Engineer: The target is a bacterial four helix bundle protein: MKEKLKKRTQTFAIDCGYLCSRFPATREYDAYCRQLIRCAASVGANYRAACRAKSDADFLNKLKIVEEEADESMYFLEILLIISQKEHQEIKRLLQEANELLSIIVASINTVRKRIKDKK

The starting binder is an antibody Fv: VH: EVQLLESGGGLVQPGGSLRLSCAASGFTSDDRLMAWVRQAPGKGLEWVSLLIVKVNIAYYADSVKGRFTISRDNSKNTLFLQMNRLRVEDTAVYFCVRRRRPTLPKGTLWGRGTLVTVSS VL: DIQMTQSPSTLSASVGDRVTMTCRASQTIDNYLAWYQQKPGKAPKLLIYQASSLESGIPSRFSGSGSGTEFTLTISSLQPDDVATYYCQQYENLFTFGLGTKVEIK

Co-folded model of the target and the binder:
């Protein structure tokens, strides 16, 4: 489970990078793509940090960061969709992937919250 | 709850200028997409300007490009539309619009509008 | 540019009638289509998003269908409160509105 998600989040970041390489190097695309590459890479990096958490509270906090970065990745993918004239199929594929990753993270957050509540 | 309130409309001669303001009441979350949409009397809706808040990048409809400028005062949570070299066809009710997700209209906020009349 | 064509431009029906109106996109927009209701002097109100998803607080007599280039808004039983102009909007590439369908009661 954890190893599959580490790989999946890494692939997501790499694919966002490949997507960005297909757009022209204008000021606008540079701004959007820089943000997307940053937050997409952060999803996997923070998930790996969550897997090394020292407590349930630490794990929960790290997962919330993953959730935020996944949502921000979706935001910039959505910007690219509405402004670009190309790559719409790949953008939509990555949007769906980001949404699936977000759903998995939200489910994990809920499980950890229940575990913390049950220990008290 | 956030409410949007436009101001600054009025009667102006062709070639004149107006500045519209849109104030948000209450506490706001991160606004991700802010826009101006207009509606000429008895006509349909037309988007005018779009601001990608996170990167401060603006887009304009061809009909207003070079004449209108969208901007935001971050300290006062206020959106502006500077309208220069106004024409009779700019006569419309102007709506301030806020959307959290670029490709999901759910939860979009609309102001009640401010009337701009351009007449000799 | 994606053009949105709405029909009919005006629609008259009796209270209780099933009412349908259509919106056609000049190219595929998948399900990136919204329907708005607007009454005179008011801002547009979102009814439907993603072609068929009902917004919170909207009566269930409103429904949307379609994908790609052809979309339909249906009011299953017209009520007096439904007298308004209805706009479709695509949001796949920027934003384009249709010209509207005005719904009246006979």
């Amino acid at each position: 489970m954890k190893e599959k998600l580490k790989k999946r989040t890494q692939t997501f970041a790499i694919d966002c990078g490949y997507l960005c390489s297909r757009f022209p190097a204008t000021r606008e695309y540079d701004a959007y793509c820089r943000q997307l590459i940053r937050c997409a890479a952060s999803v996997g990096a923070n998930y790996r940090a969550a897997c090394r958490a020292k407590s349930d509270a630490d794990f929960l906090n790290k997962l919330k960061i993953v959730e935020e970065e996944a949502d921000e990745s979706m935001y910039f993918l959505e910007i690219l969709l509405i402004i670009s004239q190309k790559e719409h199929q790949e953008i939509k594929r990555l949007l769906q992937e980001a949404n699936e990753l977000l759903s998995i993270i939200v489910a994990s957050i809920n499980t950890v919250r229940k575990r913390i509540k049950d220990k008290k | 709850e956030v409410q949007l309130l436009e101001s600054g409309g009025g009667l102006v001669q062709p070639g004149g200028s107006l500045r519209l303001s849109c104030a948000a009441s209450g506490f706001t979350s991160d606004d991700r997409l802010m826009a101006w949409v207009r509606q000429a009397p008895g006509k349909g809706l037309e988007w005018v300007s779009l601001l990608i808040v996170k990167v401060n990048i603006a887009y304009y409809a061809d009909s207003v490009k070079g004449r209108f400028t969208i901007s935001r005062d971050n300290s006062k949570n206020t959106l502006f539309l500077q309208m220069n070299r106004l024409r009779v066809e700019d006569t419309a009710v102007y709506f301030c619009v806020r959307r959290r997700r670029p490709t999901l209209p759910k939860g979009t906020l609309w102001g009640r509008g401010t009337l701009v009349t351009v007449s000799s | 540019d994606i053009q949105m064509t709405q029909s009919p431009s005006t629609l008259s029906a009796s209270v209780g009638d099933r009412v349908t109106m259509t919106c056609r996109a000049s190219q595929t927009i998948d399900n990136y289509l919204a329907w708005y209701q607007q009454k005179p002097g008011k801002a547009p109100k979102l009814l439907i998003y993603q072609a068929s998803s009902l917004e919170s607080g909207i009566p269930s007599r409103f429904s949307g269908s379609g994908s790609g280039t052809e979309f339909t808004l249906t009011i299953s039983s017209l009520q007096p409160d439904d007298v308004a102009t209805y706009y479709c909007q695509q949001y796949e590439n920027l934003f384009t509105f249709g010209l509207g369908t005005k719904v009246e009661i006979k």

Where do they meet?

Analyst: On a mostly helical surface, where the target's Tyr32, Tyr75, Phe76, Ile79, Leu81, Ile82 and Ile83 offer hydrophobic packing, and its Glu28, Asp71, Glu72, Glu78 and Lys92 supply charges. Binder residues carry H: or L: for the heavy or light chain, target residues have no prefix, and numbering is sequential along each chain. Every structure and change in binding here is a prediction rather than a measurement. Each design is built on and compared with the best so far, the template.

Engineer: H:Ile52 rests against Tyr32 and Ile79, while L:Glu92 hydrogen-bonds to His88 and forms a salt bridge with Lys92. Is H:Ile52→Thr with L:Glu92→Ser affinity-enhancing, affinity-reducing or neutral?

Analyst: Neutral, by prediction, so the template stays. Threonine keeps the packing and adds a hydrogen bond to Tyr32, while serine loses both polar links. Elsewhere, H:Arg100 gains a salt bridge with Asp71. Gains and losses may cancel.

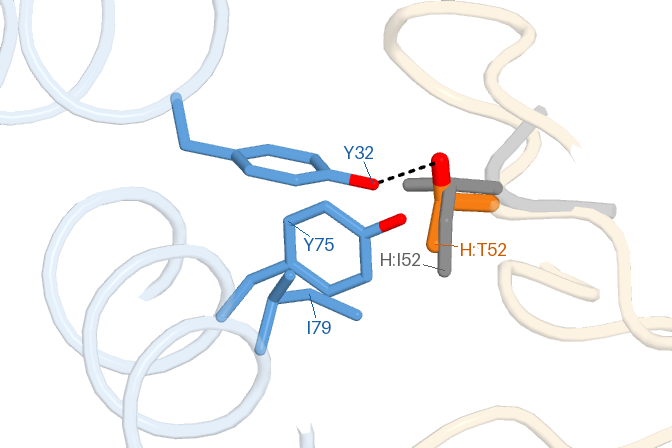
H:Ile52→Thr beside Tyr32, Tyr75 and Ile79, with the old side chain gray, the new one orange and target residues blue. In every panel, a dashed line is a polar contact in that particular model; only those that persist from model to model count as bonds in the text.

Engineer: L:Phe95 lies against Ile82. What happens to binding with L:Phe95→Tyr?

Analyst: It is predicted to improve, and this becomes the template. Tyrosine only grazes Ile82, but Glu78 gains packing from H:Arg101 and a backbone hydrogen bond with H:Thr103, so the benefit may be indirect.

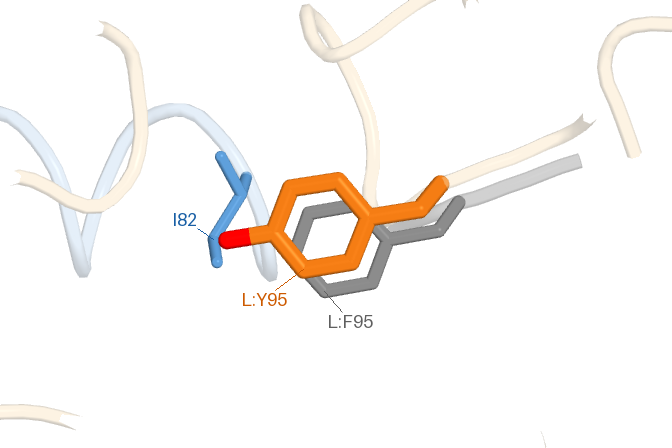
L:Phe95→Tyr beside Ile82.

Engineer: H:Pro102 nestles among Tyr75, Glu78 and Ile79, and L:Tyr32 contacts Leu81 and Lys92. Would binding suffer with H:Pro102→Gln and L:Tyr32→Asp?

Analyst: Yes, severely in the prediction, and no reliable pose emerges. Replacing two packing rings with polar side chains plausibly spoils the fit, though neither substitution can be blamed alone.

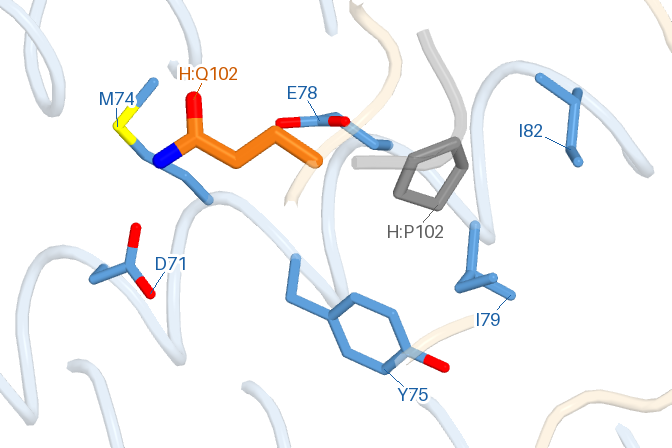
H:Pro102→Gln laid onto the template's pose, with Asp71, Met74, Tyr75, Glu78, Ile79 and Ile82.

Engineer: H:Val55 touches Ala31 and Tyr32. Claim: H:Val55→Ile makes a better binder. Agree or disagree?

Analyst: Disagree; modelled binding is worse. Isoleucine keeps Tyr32 and trades Ala31 for Phe76. Space may be too tight for the extra carbon.

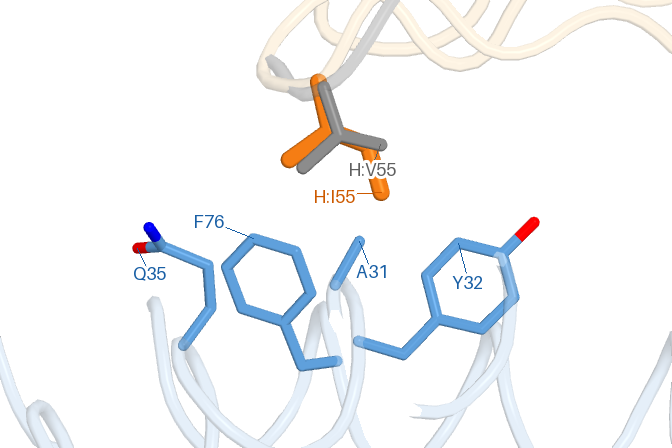
H:Val55→Ile among Ala31, Tyr32, Gln35 and Phe76.

Engineer: Back to H:Ile52, against Tyr32 and Ile79. Does H:Ile52→Thr alone compromise recognition?

Analyst: No, predicted recognition is about the same, and isoleucine stays. Threonine holds both contacts, and its hydrogen bond to Tyr32 perhaps just repays the cost of burying a hydroxyl.

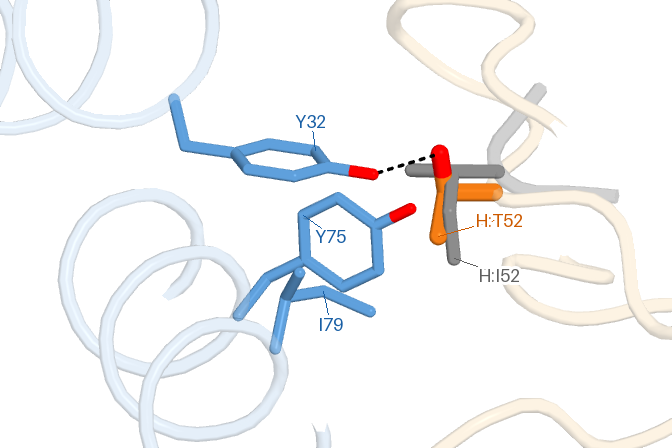
H:Ile52→Thr beside Tyr32, Tyr75 and Ile79.

Engineer: H:Thr103 leans on Glu78 and makes both side-chain and backbone hydrogen bonds with it. Does H:Thr103→Gly raise, lower or preserve binding?

Analyst: It preserves computed binding, leaving the template unchanged. Glycine retains the backbone bond, and L:Tyr95 settles against Ile82. The threonine side chain appears dispensable.

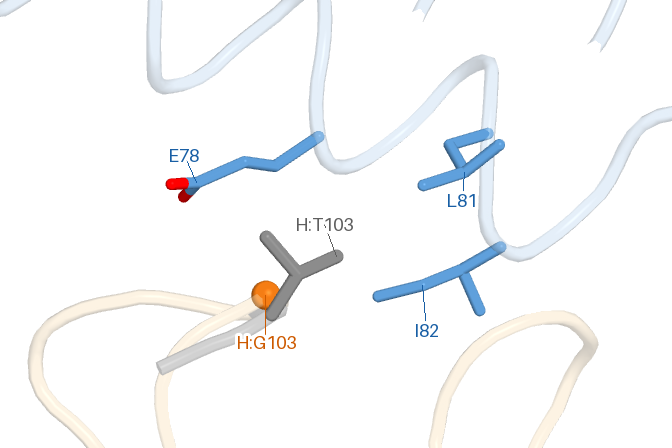
H:Thr103→Gly near Glu78, Leu81 and Ile82.

Engineer: H:Arg101 lies along Glu78 in a salt bridge, and L:Leu94 hydrogen-bonds to Ile82, backbone to backbone. Classify H:Arg101→Lys with L:Leu94→Val.

Analyst: Strongly affinity-reducing, as modelled. Lysine pairs with Asp71 instead, and H:Thr103 loses its backbone bond to Glu78, while valine keeps the bond to Ile82. Lysine may be a poor stand-in for arginine's broad guanidinium group, but valine could share the blame.

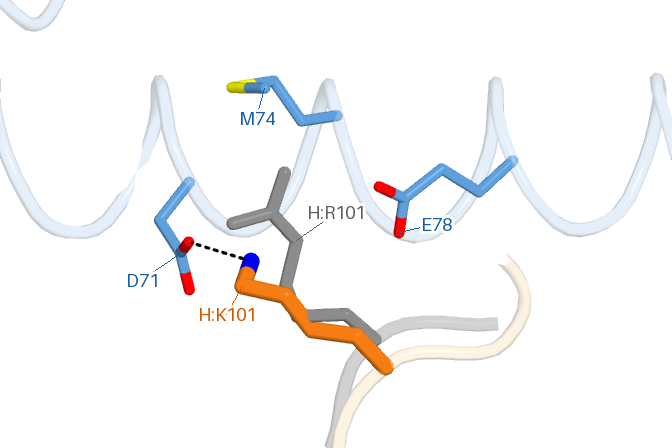
H:Arg101→Lys near Asp71, Met74 and Glu78.

Engineer: H:Thr103 still holds Glu78 through packing and hydrogen bonds. What happens with H:Thr103→Glu?

Analyst: Binding is expected to deteriorate. Glutamate touches Glu78, Leu81 and Ile82 but forfeits the hydrogen bonds. Since glycine is tolerated, the likely trouble is the lost backbone bond or a negative charge beside Glu78.

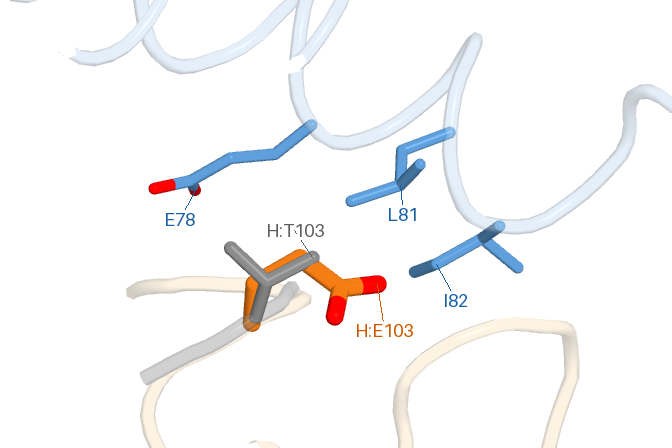
H:Thr103→Glu near Glu78, Leu81 and Ile82.

Engineer: H:Leu50 only brushes Ile82. Would binding suffer with H:Leu50→Asn?

Analyst: Yes, predicted binding suffers greatly. Asparagine makes no lasting target contact, H:Pro102 loses Ile79, and Glu78 loses its H:Arg101 packing and H:Thr103 backbone bond. Leucine may brace the CDR-H3 loop, which carries those binder residues, in a way a polar amide cannot.

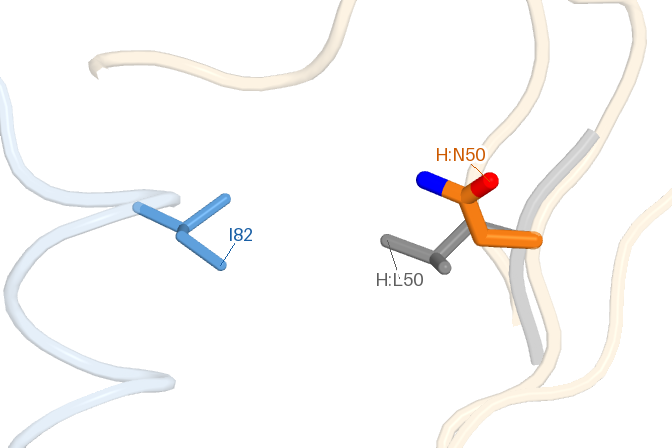
H:Leu50→Asn beside Ile82.

Engineer: H:Val55 sits against Ala31 and Tyr32. Claim: H:Val55→Tyr binds better. Agree or disagree?

Analyst: Disagree; it is predicted to bind far worse. The ring contacts Tyr32 and Phe76, but H:Tyr59 loses its packing against Tyr32, and H:Arg32 its backbone bond to Tyr75. Together with isoleucine, this suggests that the penalty grows with bulk.

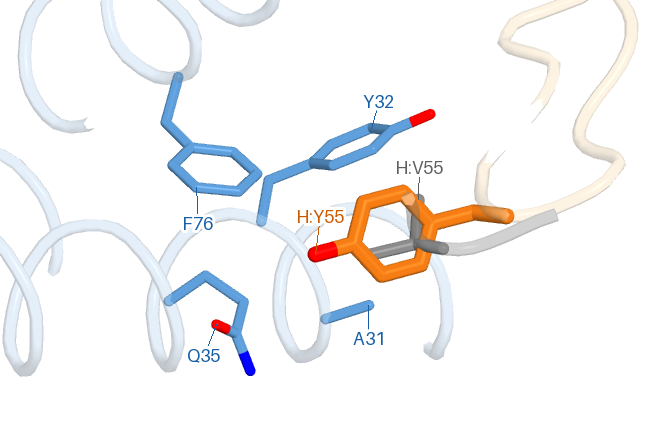
H:Val55→Tyr among Ala31, Tyr32, Gln35 and Phe76.

Engineer: L:Glu92 engages His88 and Lys92, and L:Leu94 has its backbone bond to Ile82. Does L:Glu92→Asp with L:Leu94→Trp compromise recognition?

Analyst: No, modelled recognition improves, and both join the template. Aspartate gives up His88 but keeps the Lys92 salt bridge. Tryptophan retains the backbone bond and spreads over Ile82 and Ile83. Covering that hydrophobic patch plausibly helps, although neither substitution is isolated.

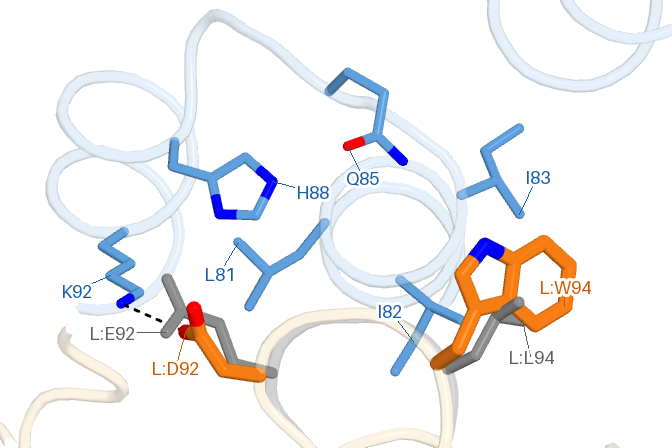
L:Glu92→Asp and L:Leu94→Trp with Leu81, Ile82, Ile83, Gln85, His88 and Lys92.

Engineer: H:Thr108 has no persistent target contact. Does H:Thr108→Ala raise, lower or preserve binding?

Analyst: It preserves predicted binding and is not carried forward. Alanine also stays clear of the target, which probably explains the indifference.

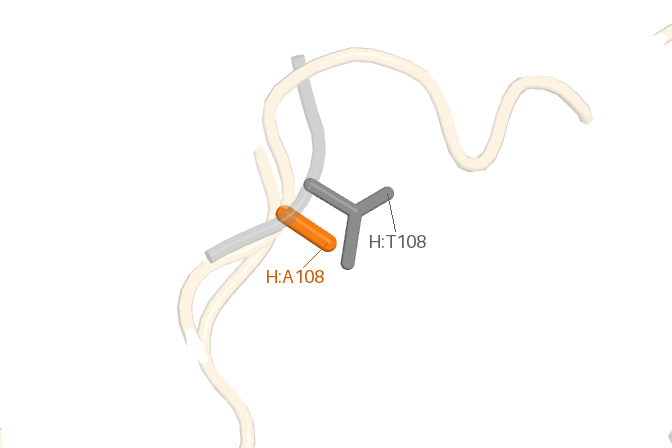
H:Thr108→Ala, with no target residue close enough to draw.

Engineer: L:Asp30 forms a salt bridge with Lys92, and L:Tyr95 now rests on Ile82. Classify L:Asp30→Glu with L:Tyr95→Arg.

Analyst: Sharply affinity-reducing, by prediction. Glutamate keeps the bridge, but arginine lets go of Ile82. The hydrogen bond from L:Asn93 to Ile82's backbone disappears, as does H:Thr103's backbone bond to Glu78. A charge beside this hydrophobic patch seems the likelier culprit, though the pairing leaves that open.

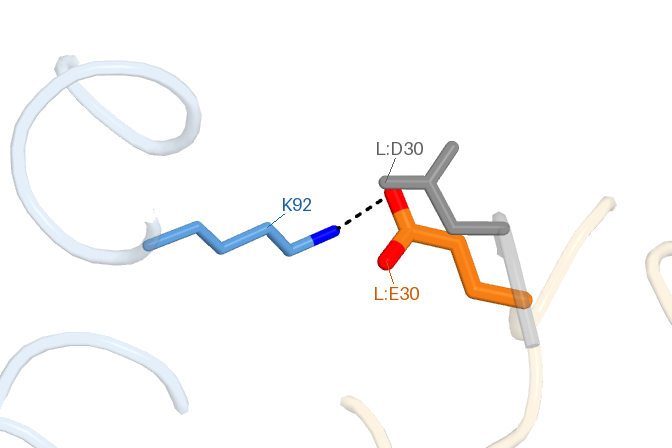
L:Asp30→Glu beside Lys92.

Engineer: L:Tyr32 lies across Leu81 and Lys92. What happens with L:Tyr32→Ile?

Analyst: Computed binding deteriorates. Isoleucine loses Leu81 and scarcely reaches Lys92, and H:Thr103 again loses its backbone bond. Hydrophobicity alone apparently cannot replace the ring's reach and flat face.

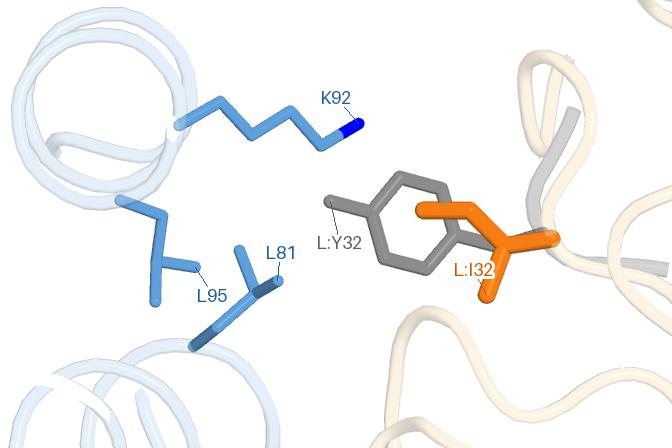
L:Tyr32→Ile near Leu81, Lys92 and Leu95.

Engineer: H:Pro105 makes no stable contact with the target. Would binding suffer with H:Pro105→Leu?

Analyst: No, it is actually predicted to improve, and this becomes the template. Leucine has no stable target contact either, so direct contacts do not explain the gain. H:Arg101 adds packing against Met74 and Tyr75, hinting that the loop settles differently without this proline.

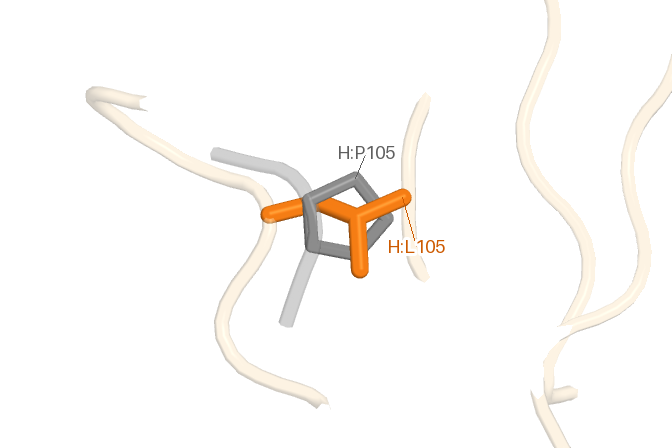
H:Pro105→Leu, with no target residue close enough to draw.

Engineer: H:Ile52 now touches Tyr32, Tyr75 and Ile79. Claim: H:Ile52→Val binds better. Agree or disagree?

Analyst: Disagree; predicted binding is about equal, so the template stands. Valine reaches the same residues, suggesting that isoleucine's extra carbon contributes little.

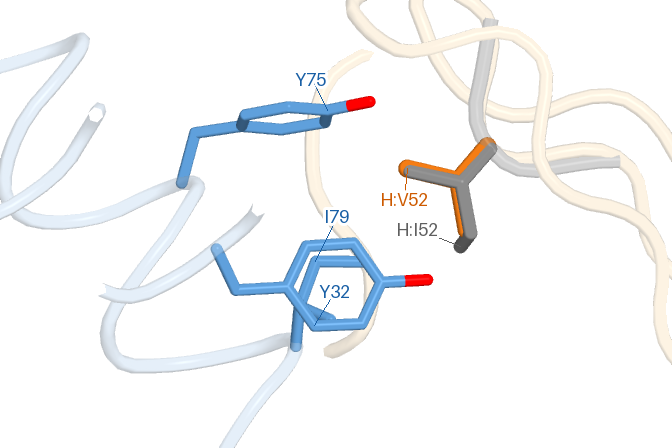
H:Ile52→Val beside Tyr32, Tyr75 and Ile79.

Engineer: Which design is best overall?

Analyst: The one carrying L:Phe95→Tyr, L:Glu92→Asp, L:Leu94→Trp and H:Pro105→Leu. It has a confidently modelled interface and is predicted to bind far better than the start: VH: EVQLLESGGGLVQPGGSLRLSCAASGFTSDDRLMAWVRQAPGKGLEWVSLLIVKVNIAYYADSVKGRFTISRDNSKNTLFLQMNRLRVEDTAVYFCVRRRRPTLLKGTLWGRGTLVTVSS VL: DIQMTQSPSTLSASVGDRVTMTCRASQTIDNYLAWYQQKPGKAPKLLIYQASSLESGIPSRFSGSGSGTEFTLTISSLQPDDVATYYCQQYDNWYTFGLGTKVEIK

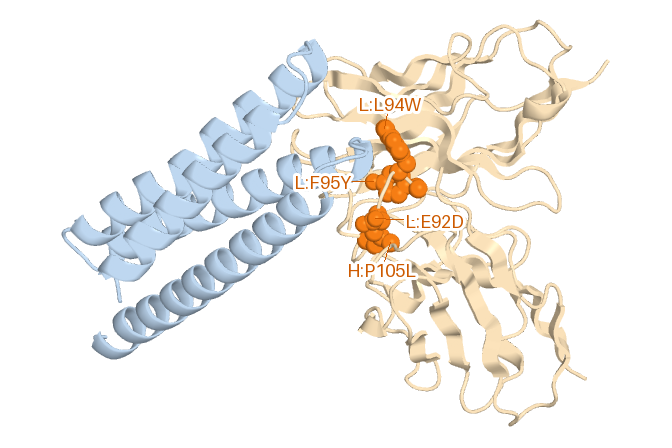
The final complex, with the target pale blue, the binder pale orange and side chains that differ from the start as orange spheres.

Engineer: So what does this target want from a binder?

Analyst: The predictions favor hydrophobic packing bordered by matching charges. In the best design, H:Arg100 and H:Arg101 meet Asp71, H:Arg101 also holds Glu78, and H:Lys54 pairs with Glu72, while L:Asp30 and L:Asp92 face Lys92. H:Pro102 sits against Tyr75 and Ile79, and the aromatics H:Tyr59, L:Tyr32, L:Trp94 and L:Tyr95 cover Leu81 through Ile83. Hydrogen bonds from H:Thr103, L:Asn93 and L:Trp94 tie the loops to Glu78 and Ile82.

They also favor a compact valine at H:55 and leucines at H:50 and H:105, which probably act indirectly. H:52 accepts isoleucine, valine or threonine, and H:103 tolerates glycine. They disfavor extra bulk at H:55, an acid at H:103, a polar amide at H:50 and loss of the ring at L:32. Glutamine at H:102, lysine at H:101 and arginine at L:95 also look risky, though that evidence comes only from paired substitutions.